# A nanobody against a Spirochaetales phosphoesterase

## The starting design and how it sits

The starting design is a 113-residue nanobody (VHH) that lies across helices and loops of a phosphoesterase from Spirochaetales.

Target sequence, possibly one domain of the protein: MKFFVLSDIHGSYEDLKRCKEIIDSEDGDGVIICGDYLNHGPRNAIPAGYNPGDCAGLLNSFKDKIISVRGNCDSEVDQMLLEFPVLESHTRLYVFGNGTGAQSPNKRTCMVFIHHGHLFDRESLLKNNPAGTVFIQGHTHVPLLEVQEGSLFFNPGSISIPKTETGKTFGVIETVQSGVRMQLRNLENKILKELVFHPANR

Starting nanobody: DVQLVESGGGLVQPGGSLRLSCAASESSDIFGISAWYRQGPGEQRELVAVIDDGGHTAYADSVKGRFTISRDNAKNMVYLLMSNLRPEDTAVYYCNRDHHGPWGQGTQVTVSS

The two are predicted to dock like this:
């Protein structure tokens, strides 16, 4: 299974369109979006190519592939324009590793906990979820890929309003034998960071 | 920052029409997406209509086909044309984007026979 991971779009049609070109160039099962779809946000500069109406149109064109959560900039206004749920605080995705041979292709579930990052902190996530969880978030506009206490923490950064020298980024999560491969990529589709994560045995 | 100011409310008969106006002093106040809300007596504020920067619109089911949101970017104006008004449309009407900033005083619409 392969999912693209986007976050903090903030109405940048140009950057979203570039990501869509990459998504279409690769076969994938879906797109995880960690919130902040249309509004630039009152504390951000307006991104180049800001066009929230065309962003909504583009997102709706592939709505059946989107796994989504609410960002801090998202409201009922955004939900009225978007044809997929954008008001849920979090969601869970259960992915199965690719088995080999005649055995079940998936001997081990990986639980992916998806949220924006404004409602849950790392301490509470670690306390309330089992080790071996993959946490995916946005909000900070800062890429993150690290393991802490047996769980993976991933932030794809912002596709439009980066807050580090890394620039505009997105992620990819792909199932492998007994785990997941996590990648951070730039908008030229170059891999900037990669980690293979194996959830702990239950 | 400059708040949006609503006007054009009044007393109308059922089946009548009104045009509400939302004035912004700066284009940044209506840049992107604009919306109309209403709050009836003892009710929660509800989203009524939305318009994006490309003129694409969406409506609550209760007003679809009767209300039309529009914008004039040159005048920094957003409008709500309300037609075939019903007593249940009686409310204070607000323009905003559901930001948690201060709401204006709104404009009262009363539909009474």
């Amino acid at each position: 299974m392969k999912f693209f991971v986007l976050s903090d779009i903030h109405g940048s049609y140009e950057d979203l369109k570039r990501c869509k070109e990459i998504i279409d160039s690769e076969d994938g099962d879906g797109v995880i979006i960690c919130g902040d779809y249309l509004n630039h946000g009152p504390r951000n500069a307006i991104p180049a190519g800001y066009n929230p109406g065309d962003c909504a149109g583009l997102l709706n064109s592939f709505k059946d592939k989107i796994i989504s959560v609410r960002g801090n900039c998202d409201s009922e206004v955004d939900q009225m324009l978007l044809e997929f749920p954008v008001l849920e605080s979090h969601t869970r995705l259960y992915v199965f590793g690719n088995g080999t041979g005649a055995q079940s292709p998936n001997k081990r579930t990986c639980m992916v906990f998806i949220h924006h990052g404004h409602l849950f902190d790392r301490e509470s996530l670690l306390k309330n979820n089992p080790a071996g969880t993959v946490f995916i978030q946005g909000h900070t506009h800062v890429p993150l890929l690290e393991v802490q206490e047996g769980s993976l923490f991933f932030n794809p950064g912002s596709i439009s309003i980066p807050k580090t020298e890394t620039g505009k980024t997105f992620g990819v999560i792909e199932t492998v034998q007994s785990g997941v491969r996590m990648q951070l990529r730039n908008l030229e589709n170059k891999i900037l960071k990669e980690l293979v994560f194996h959830p702990a045995n239950r | 920052d400059v708040q949006l100011v609503e006007s054009g409310g009044g007393l109308v008969q059922p089946g009548g029409s009104l045009r509400l106006s939302c004035a912004a002093s700066e284009s940044s106040d209506i840049f992107g997406i604009s919306a109309w809300y209403r709050q009836g007596p003892g009710e929660q504020r509800e989203l009524v209509a939305v318009i994006d920067d490309g003129g694409h619109t969406a409506y609550a089911d209760s007003v679809k086909g009767r209300f039309t949101i529009s914008r004039d970017n040159a005048k920094n104006m957003v409008y709500l044309l309300m037609s075939n008004l019903r007593p249940e449309d009686t409310a204070v009407y607000y323009c905003n984007r559901d930001h948690h900033g201060p709401w204006g005083q709104g404009t009262q619409v009363t539909v009474s026979s």

Numbering is sequential along each chain and follows no antibody scheme. In CDR1, binder F31 rests on target I46, and binder I33 on target L38, P52 and L81. The binder's framework L47 and CDR2 residues V50 and A58 together cover a helical target patch of E76, V77, M80 and L81. Binder D52 meets target G53, while binder D53 touches target P52 and hydrogen-bonds to the backbone of target G53.

All structures and binding changes here are computed predictions, not measurements. Each step mutates the reference, meaning the best design so far.

## Contacts across the three CDRs

Q: Binder G32, in CDR1, grazes target Y50 and P52. What does G32L do?

A: Predicted binding is reduced, and the starting design remains the reference. The variant cannot be placed confidently on the target. Leucine may need more room than is available, or the loop may rely on glycine's flexibility.

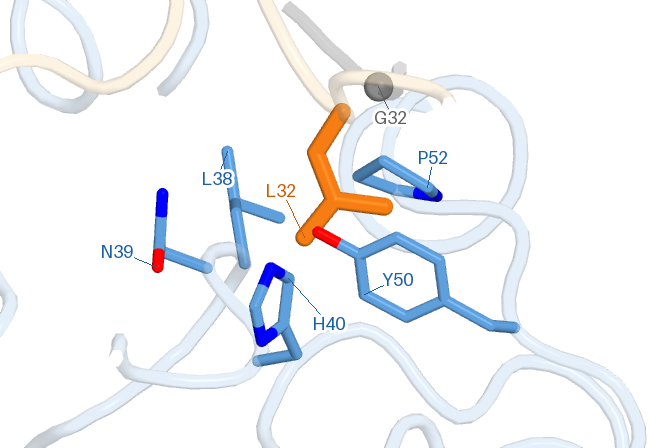
G32L laid onto the earlier pose near target Y50 and P52, with the old side chain gray, the new one orange and target residues blue. In every panel, a dashed line is a polar contact in that particular model; the description keeps to bonds found in a majority of the models.

Q: Binder A58, in CDR2, lies against target M80. How does A58K fare?

A: Predicted binding is greatly improved, and A58K enters the reference. Lysine has the same partner, target M80, so the contacts alone do not explain the gain. Its long stem may cover the methionine better while its charged tip stays in water.

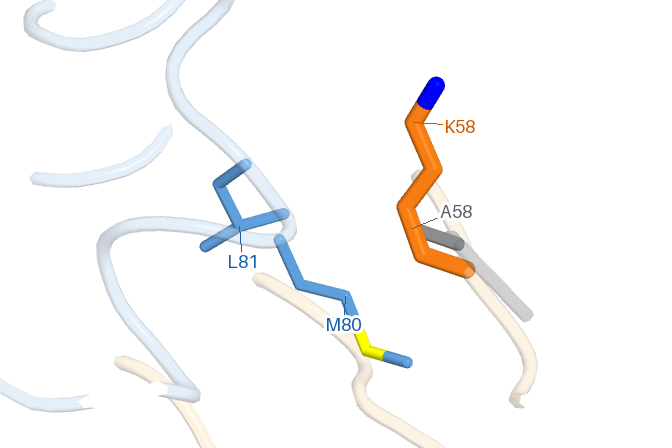
A58K beside target M80 and L81.

Q: Binder R97, in CDR3, rests on target N39 and forms a salt bridge with target D78. What follows from R97L?

A: The mutation is predicted to be damaging and is dropped. Leucine finds no lasting partner, although binder D98 now meets target N39. The likely cost is the salt bridge, which an uncharged side chain cannot form.

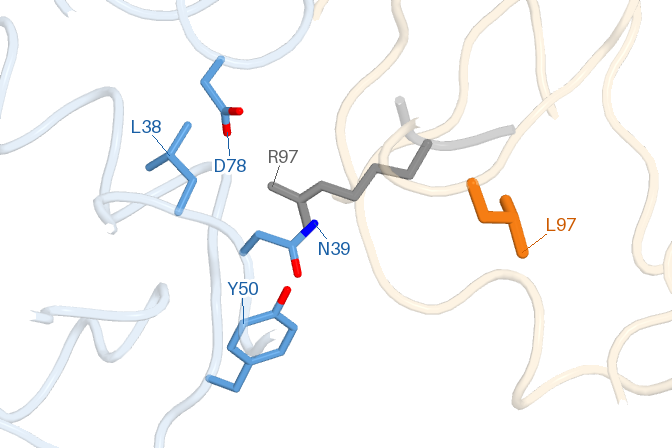
R97L with target L38, N39, Y50 and D78.

## CDR1 and the target loop around N44

Q: Binder D29 has no consistent contact with the target. What is the effect of D29Y?

A: This step is predicted to be advantageous, so the reference now carries D29Y+A58K. The tyrosine lies against target N44, and binder Y37 gains a contact with target V77. The larger side chain probably spans a gap that aspartate cannot.

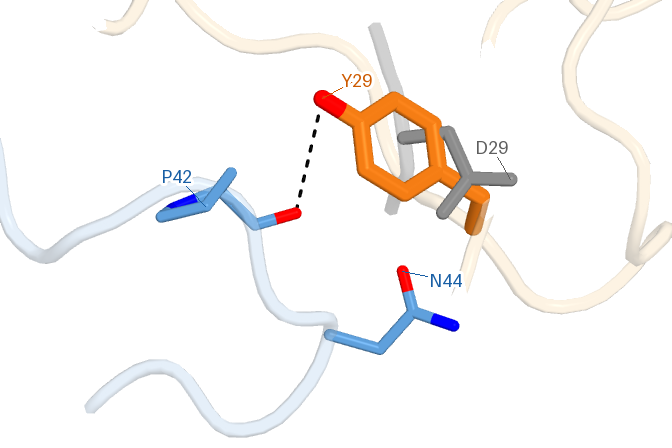
D29Y near target P42 and N44.

Q: Binder Y29 rests on target N44. What happens when Y29F removes its hydroxyl?

A: Predicted binding is sharply reduced, and tyrosine stays. Phenylalanine does not hold the contact, and binder R97 loses one that it makes with target V77 in the reference. A ring alone seems insufficient: the hydroxyl may suit this polar loop, though no specific hydrogen bond is evident.

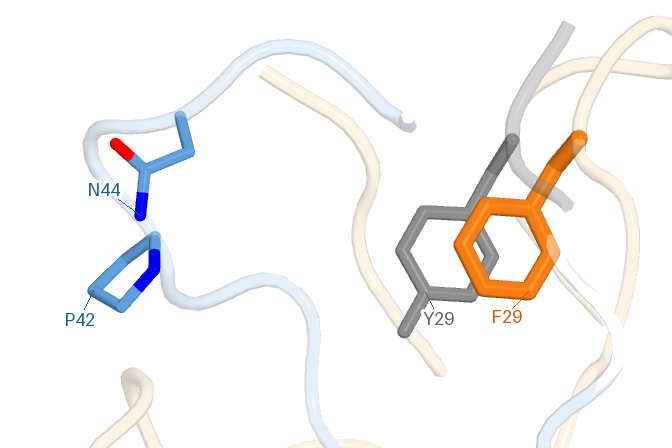
Y29F near target P42 and N44.

Q: Binder S28 brushes target N44. How does S28T compare?

A: Predicted binding is reduced, so serine is retained. Threonine makes no persistent contact. Losing so faint a touch explains little, but branching close to the backbone may alter the shape of CDR1.

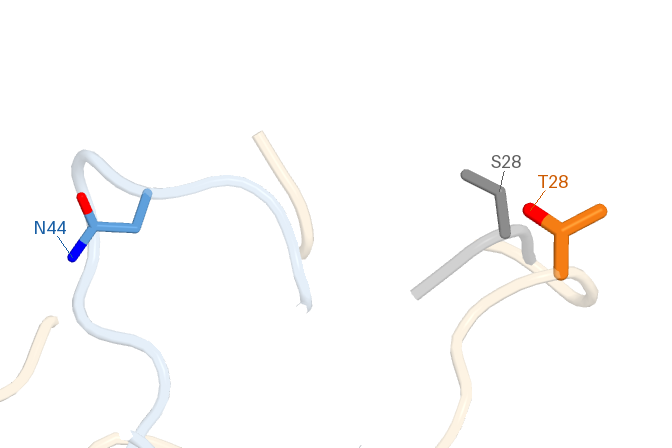
S28T beside target N44.

## CDR3 and the target loop around C73

Q: Binder H99 sits against target C73 and S75. What does H99Y do?

A: It is predicted to be strongly damaging and is discarded. Tyrosine keeps target S75 but loses C73, and binder R97 parts from target V77. The larger ring may fit poorly and disturb the rest of CDR3.

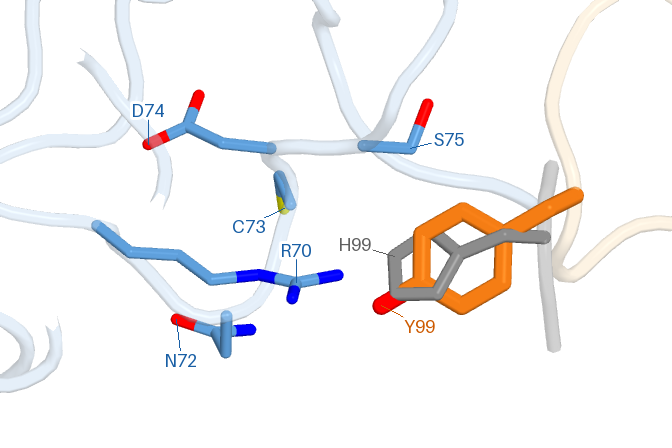
H99Y with target R70, N72, C73, D74 and S75.

Q: H99G instead removes the binder side chain that meets target C73 and S75. What is the result?

A: Predicted binding is reduced, and histidine stays. Glycine has no stable target contact. The penalty is smaller than with tyrosine, suggesting that an empty space here costs less than an ill-fitting ring.

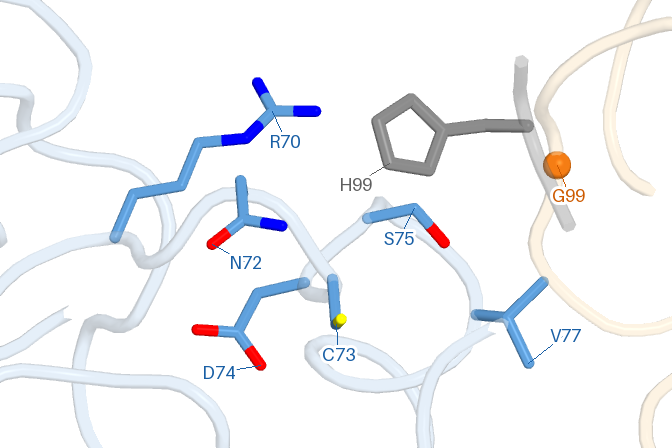
H99G near target N72, C73, S75 and V77.

## The loops facing target N39 to N44, and other CDR sites

Q: Binder I30 makes only glancing contact with target N44. What comes of I30L?

A: Predicted binding is greatly reduced, leaving the reference as it is. Leucine loses the contact and the nanobody shifts. Binder F31 now meets target Y50 and binder D98 hydrogen-bonds to target N39, but binder Y37 and R97 leave target V77, and the salt bridge to target D78 breaks. Isoleucine's shape may support the loop arrangement behind the reference pose.

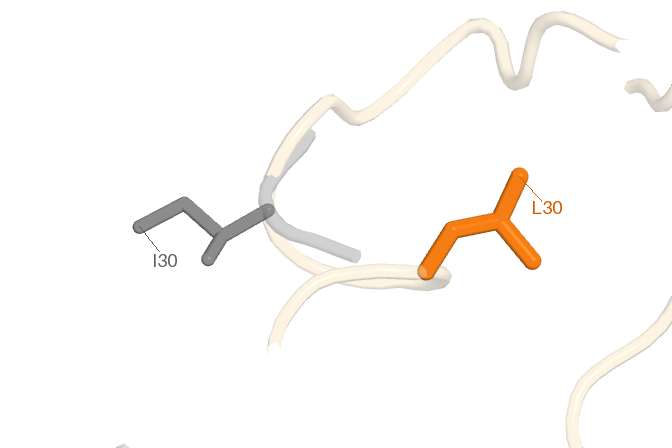
I30L with the old binder laid onto the new pose and no target residue close enough to draw.

Q: Binder R97 contacts target N39 and V77 and pairs with target D78. How does R97K, which keeps the positive charge, fare?

A: The step is predicted to be severely damaging, and arginine remains. No reliable pose emerges. Taken with R97L, this suggests that the site needs arginine's reach and flat, hydrogen-bonding guanidinium group, beyond charge alone.

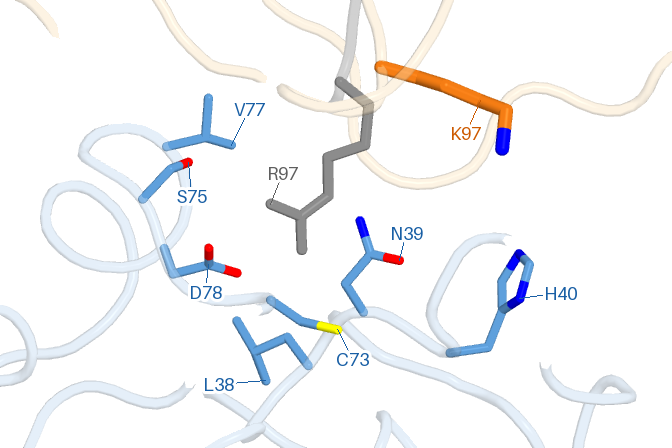
R97K with target N39, V77 and D78 among the surrounding residues.

Q: Binder I30 and H56 lightly touch target N44 and L81, respectively, while binder H99 meets target C73 and S75. What does I30F+H56I+H99D do?

A: Predicted binding is much reduced, and the set is dropped. Binder F30 and I56 lack steady partners, and binder D99 only skims target S75. The pose moves, with binder Y37 and R97 losing target V77. Positions 30 and 99 are plausible causes given their single mutations, but this step cannot separate the three effects.

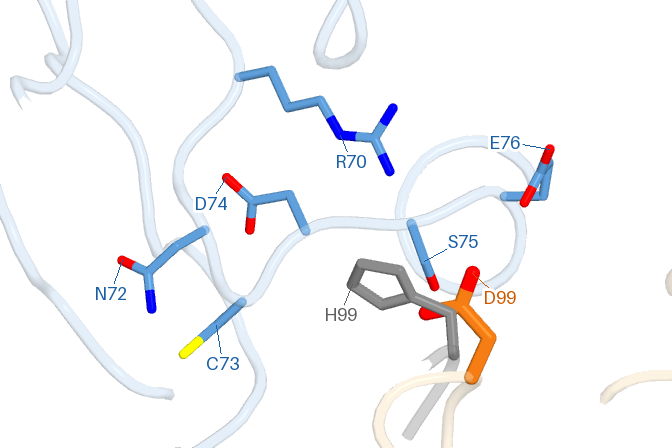
H99D near target N72, C73, D74 and S75.

Q: Binder I33 nestles against target L38, P52 and L81, while binder I30 grazes target N44 and binder D98 grazes target P42. What follows from I30T+I33L+D98F?

A: The combination is predicted to be highly damaging and is not kept. Its placement is too uncertain to assign contacts. A reshaped CDR1 or added bulk in CDR3 could be responsible, and no single mutation can be blamed.

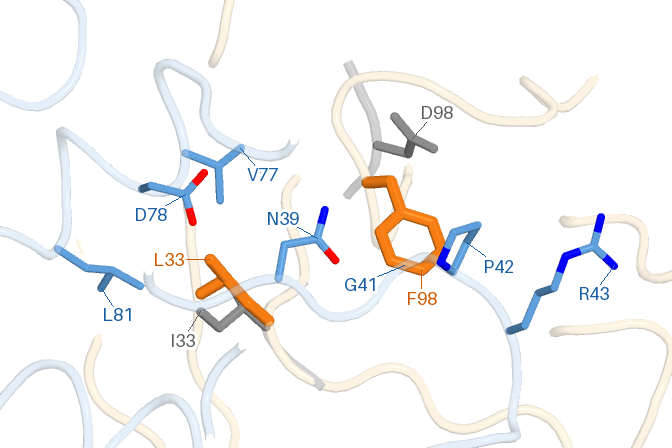
D98F and I33L laid onto the earlier pose, near target N39, P42, V77 and L81.

Q: Binder D98 has just a marginal contact with target P42. What does D98S do by itself?

A: Predicted binding is steeply reduced, so aspartate stays. Serine holds no target contact. Binder R97 gains a hydrogen bond to target H40 but loses target N39, V77 and the D78 salt bridge, while binder H100 picks up target C73. The aspartate may therefore act indirectly, by orienting the neighboring arginine.

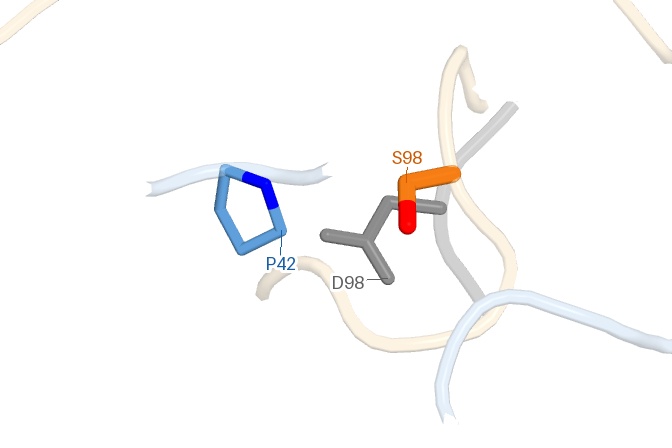
D98S beside target P42.

## CDR2, the target helices and surrounding contacts

Q: Binder S28 and I30 both brush target N44, and binder K58 lies on target M80. How does S28R+I30T+K58S fare?

A: Predicted binding is greatly reduced, and the reference stands. The variant has no dependable pose. Removing the lysine may undo its earlier benefit, but both CDR1 positions are also sensitive, so the cause is unresolved.

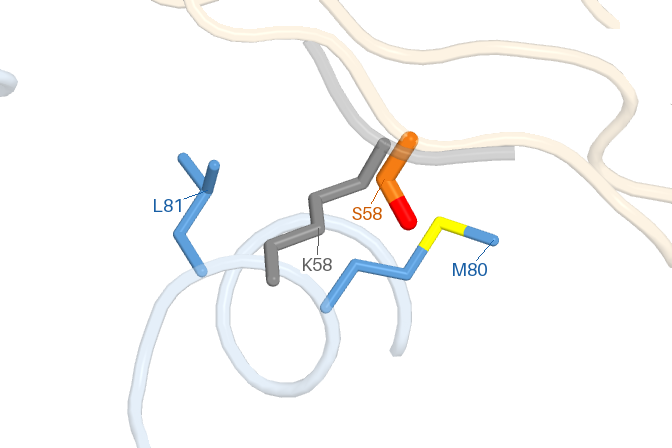
K58S beside target M80 and L81.

Q: Binder D52 rests on target G53, binder G54 has no regular partner, and binder H56 grazes target L81. What is the effect of D52T+G54N+H56I?

A: Predicted binding is improved, and all three mutations join the reference. Binder T52 contacts target G53 and L81, both of which binder I56 touches lightly. Binder N54 meets target G53 and hydrogen-bonds to target D54, and binder D53 gains target N51. The new hydrogen bond, threonine's methyl group and less negative charge near target D54 may all help, but none is tested alone.

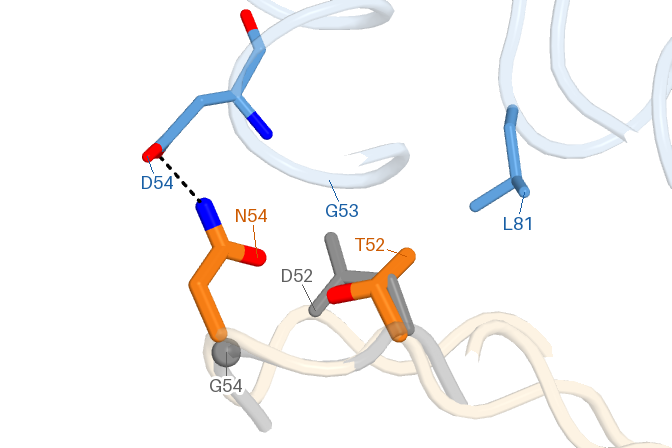
D52T and G54N with target G53, D54 and L81.

Q: Binder D53 contacts target N51 and P52 and hydrogen-bonds to the backbone of target G53. Binder Y59 skims target M80, and binder R97 engages target N39 and D78. What does D53W+Y59Q+R97K do?

A: This set is predicted to be very damaging and is discarded. Binder W53 has no lasting contact, binder Q59 grazes target M80, and binder K97 only brushes target N39 and H40. Binder I33 gains target V77, and binder I56 replaces binder N54 against target G53. Losing the backbone hydrogen bond and the salt bridge probably matters most, though their shares are unknown.

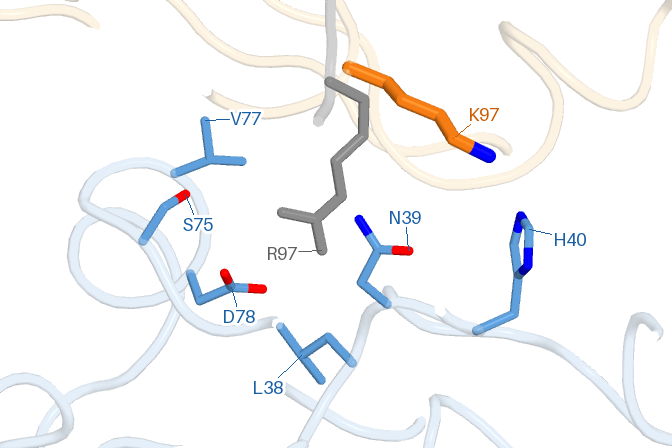
R97K near target N39, H40, V77 and D78.

Q: Binder V50 sits against target V77, M80 and L81. What happens with V50G?

A: Predicted binding is strongly reduced, and valine is kept. Glycine scarcely reaches target V77 and M80. Binder I33 and A35 gain contacts with target V77, but these apparently cannot offset a gap in the hydrophobic patch.

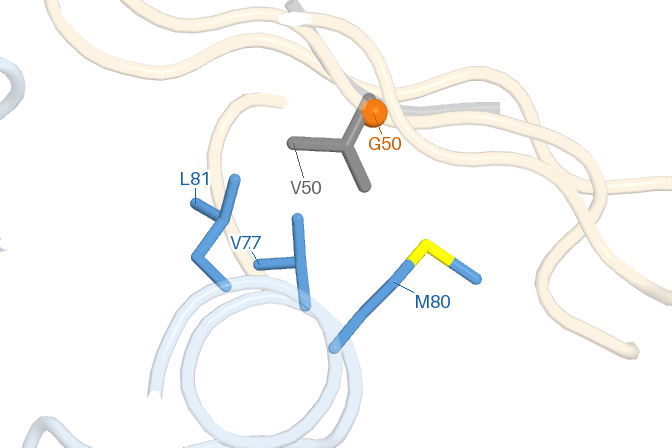
V50G with target V77, M80 and L81.

## The whole interface

The best design carries D29Y+D52T+G54N+H56I+A58K. Its predicted binding is greatly improved over the start, and its interface is modelled with confidence.

Final nanobody: DVQLVESGGGLVQPGGSLRLSCAASESSYIFGISAWYRQGPGEQRELVAVITDNGITKYADSVKGRFTISRDNAKNMVYLLMSNLRPEDTAVYYCNRDHHGPWGQGTQVTVSS

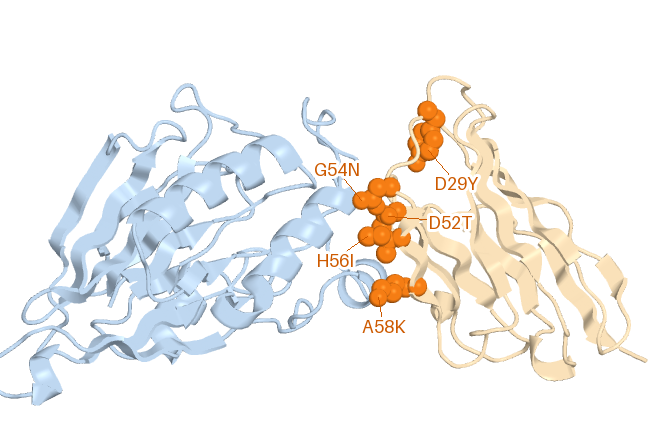
The final complex, with the target pale blue, the binder pale orange and side chains that differ from the start as orange spheres.

## What this target wants from a binder

The predictions favor nonpolar cover for target V77, M80 and L81, supplied by binder I33, L47 and V50 and probably the stem of K58. Beside this patch, they favor compact polar side chains: binder T52, D53 and N54 meet the target stretch from N51 to D54, with hydrogen bonds to target G53 and D54. Binder T52, N54 and I56 are supported only as a group.

In CDR3, the favored arrangement has arginine at 97 pairing with target D78, aspartate at 98 next to it, and histidine at 99 against target C73 and S75. Binder H100 adds a hydrogen bond to the backbone of target N72. In CDR1, tyrosine is preferred at 29, although its contact with target N44 is not among the main ones in the final model.

The predictions argue against removing the side chain at binder position 50, replacing binder R97 or H99, or putting leucine in place of binder G32. They also caution against treating similar side chains as interchangeable or lightly contacting positions as free: S28T, Y29F, I30L, R97K and D98S each reduce predicted binding.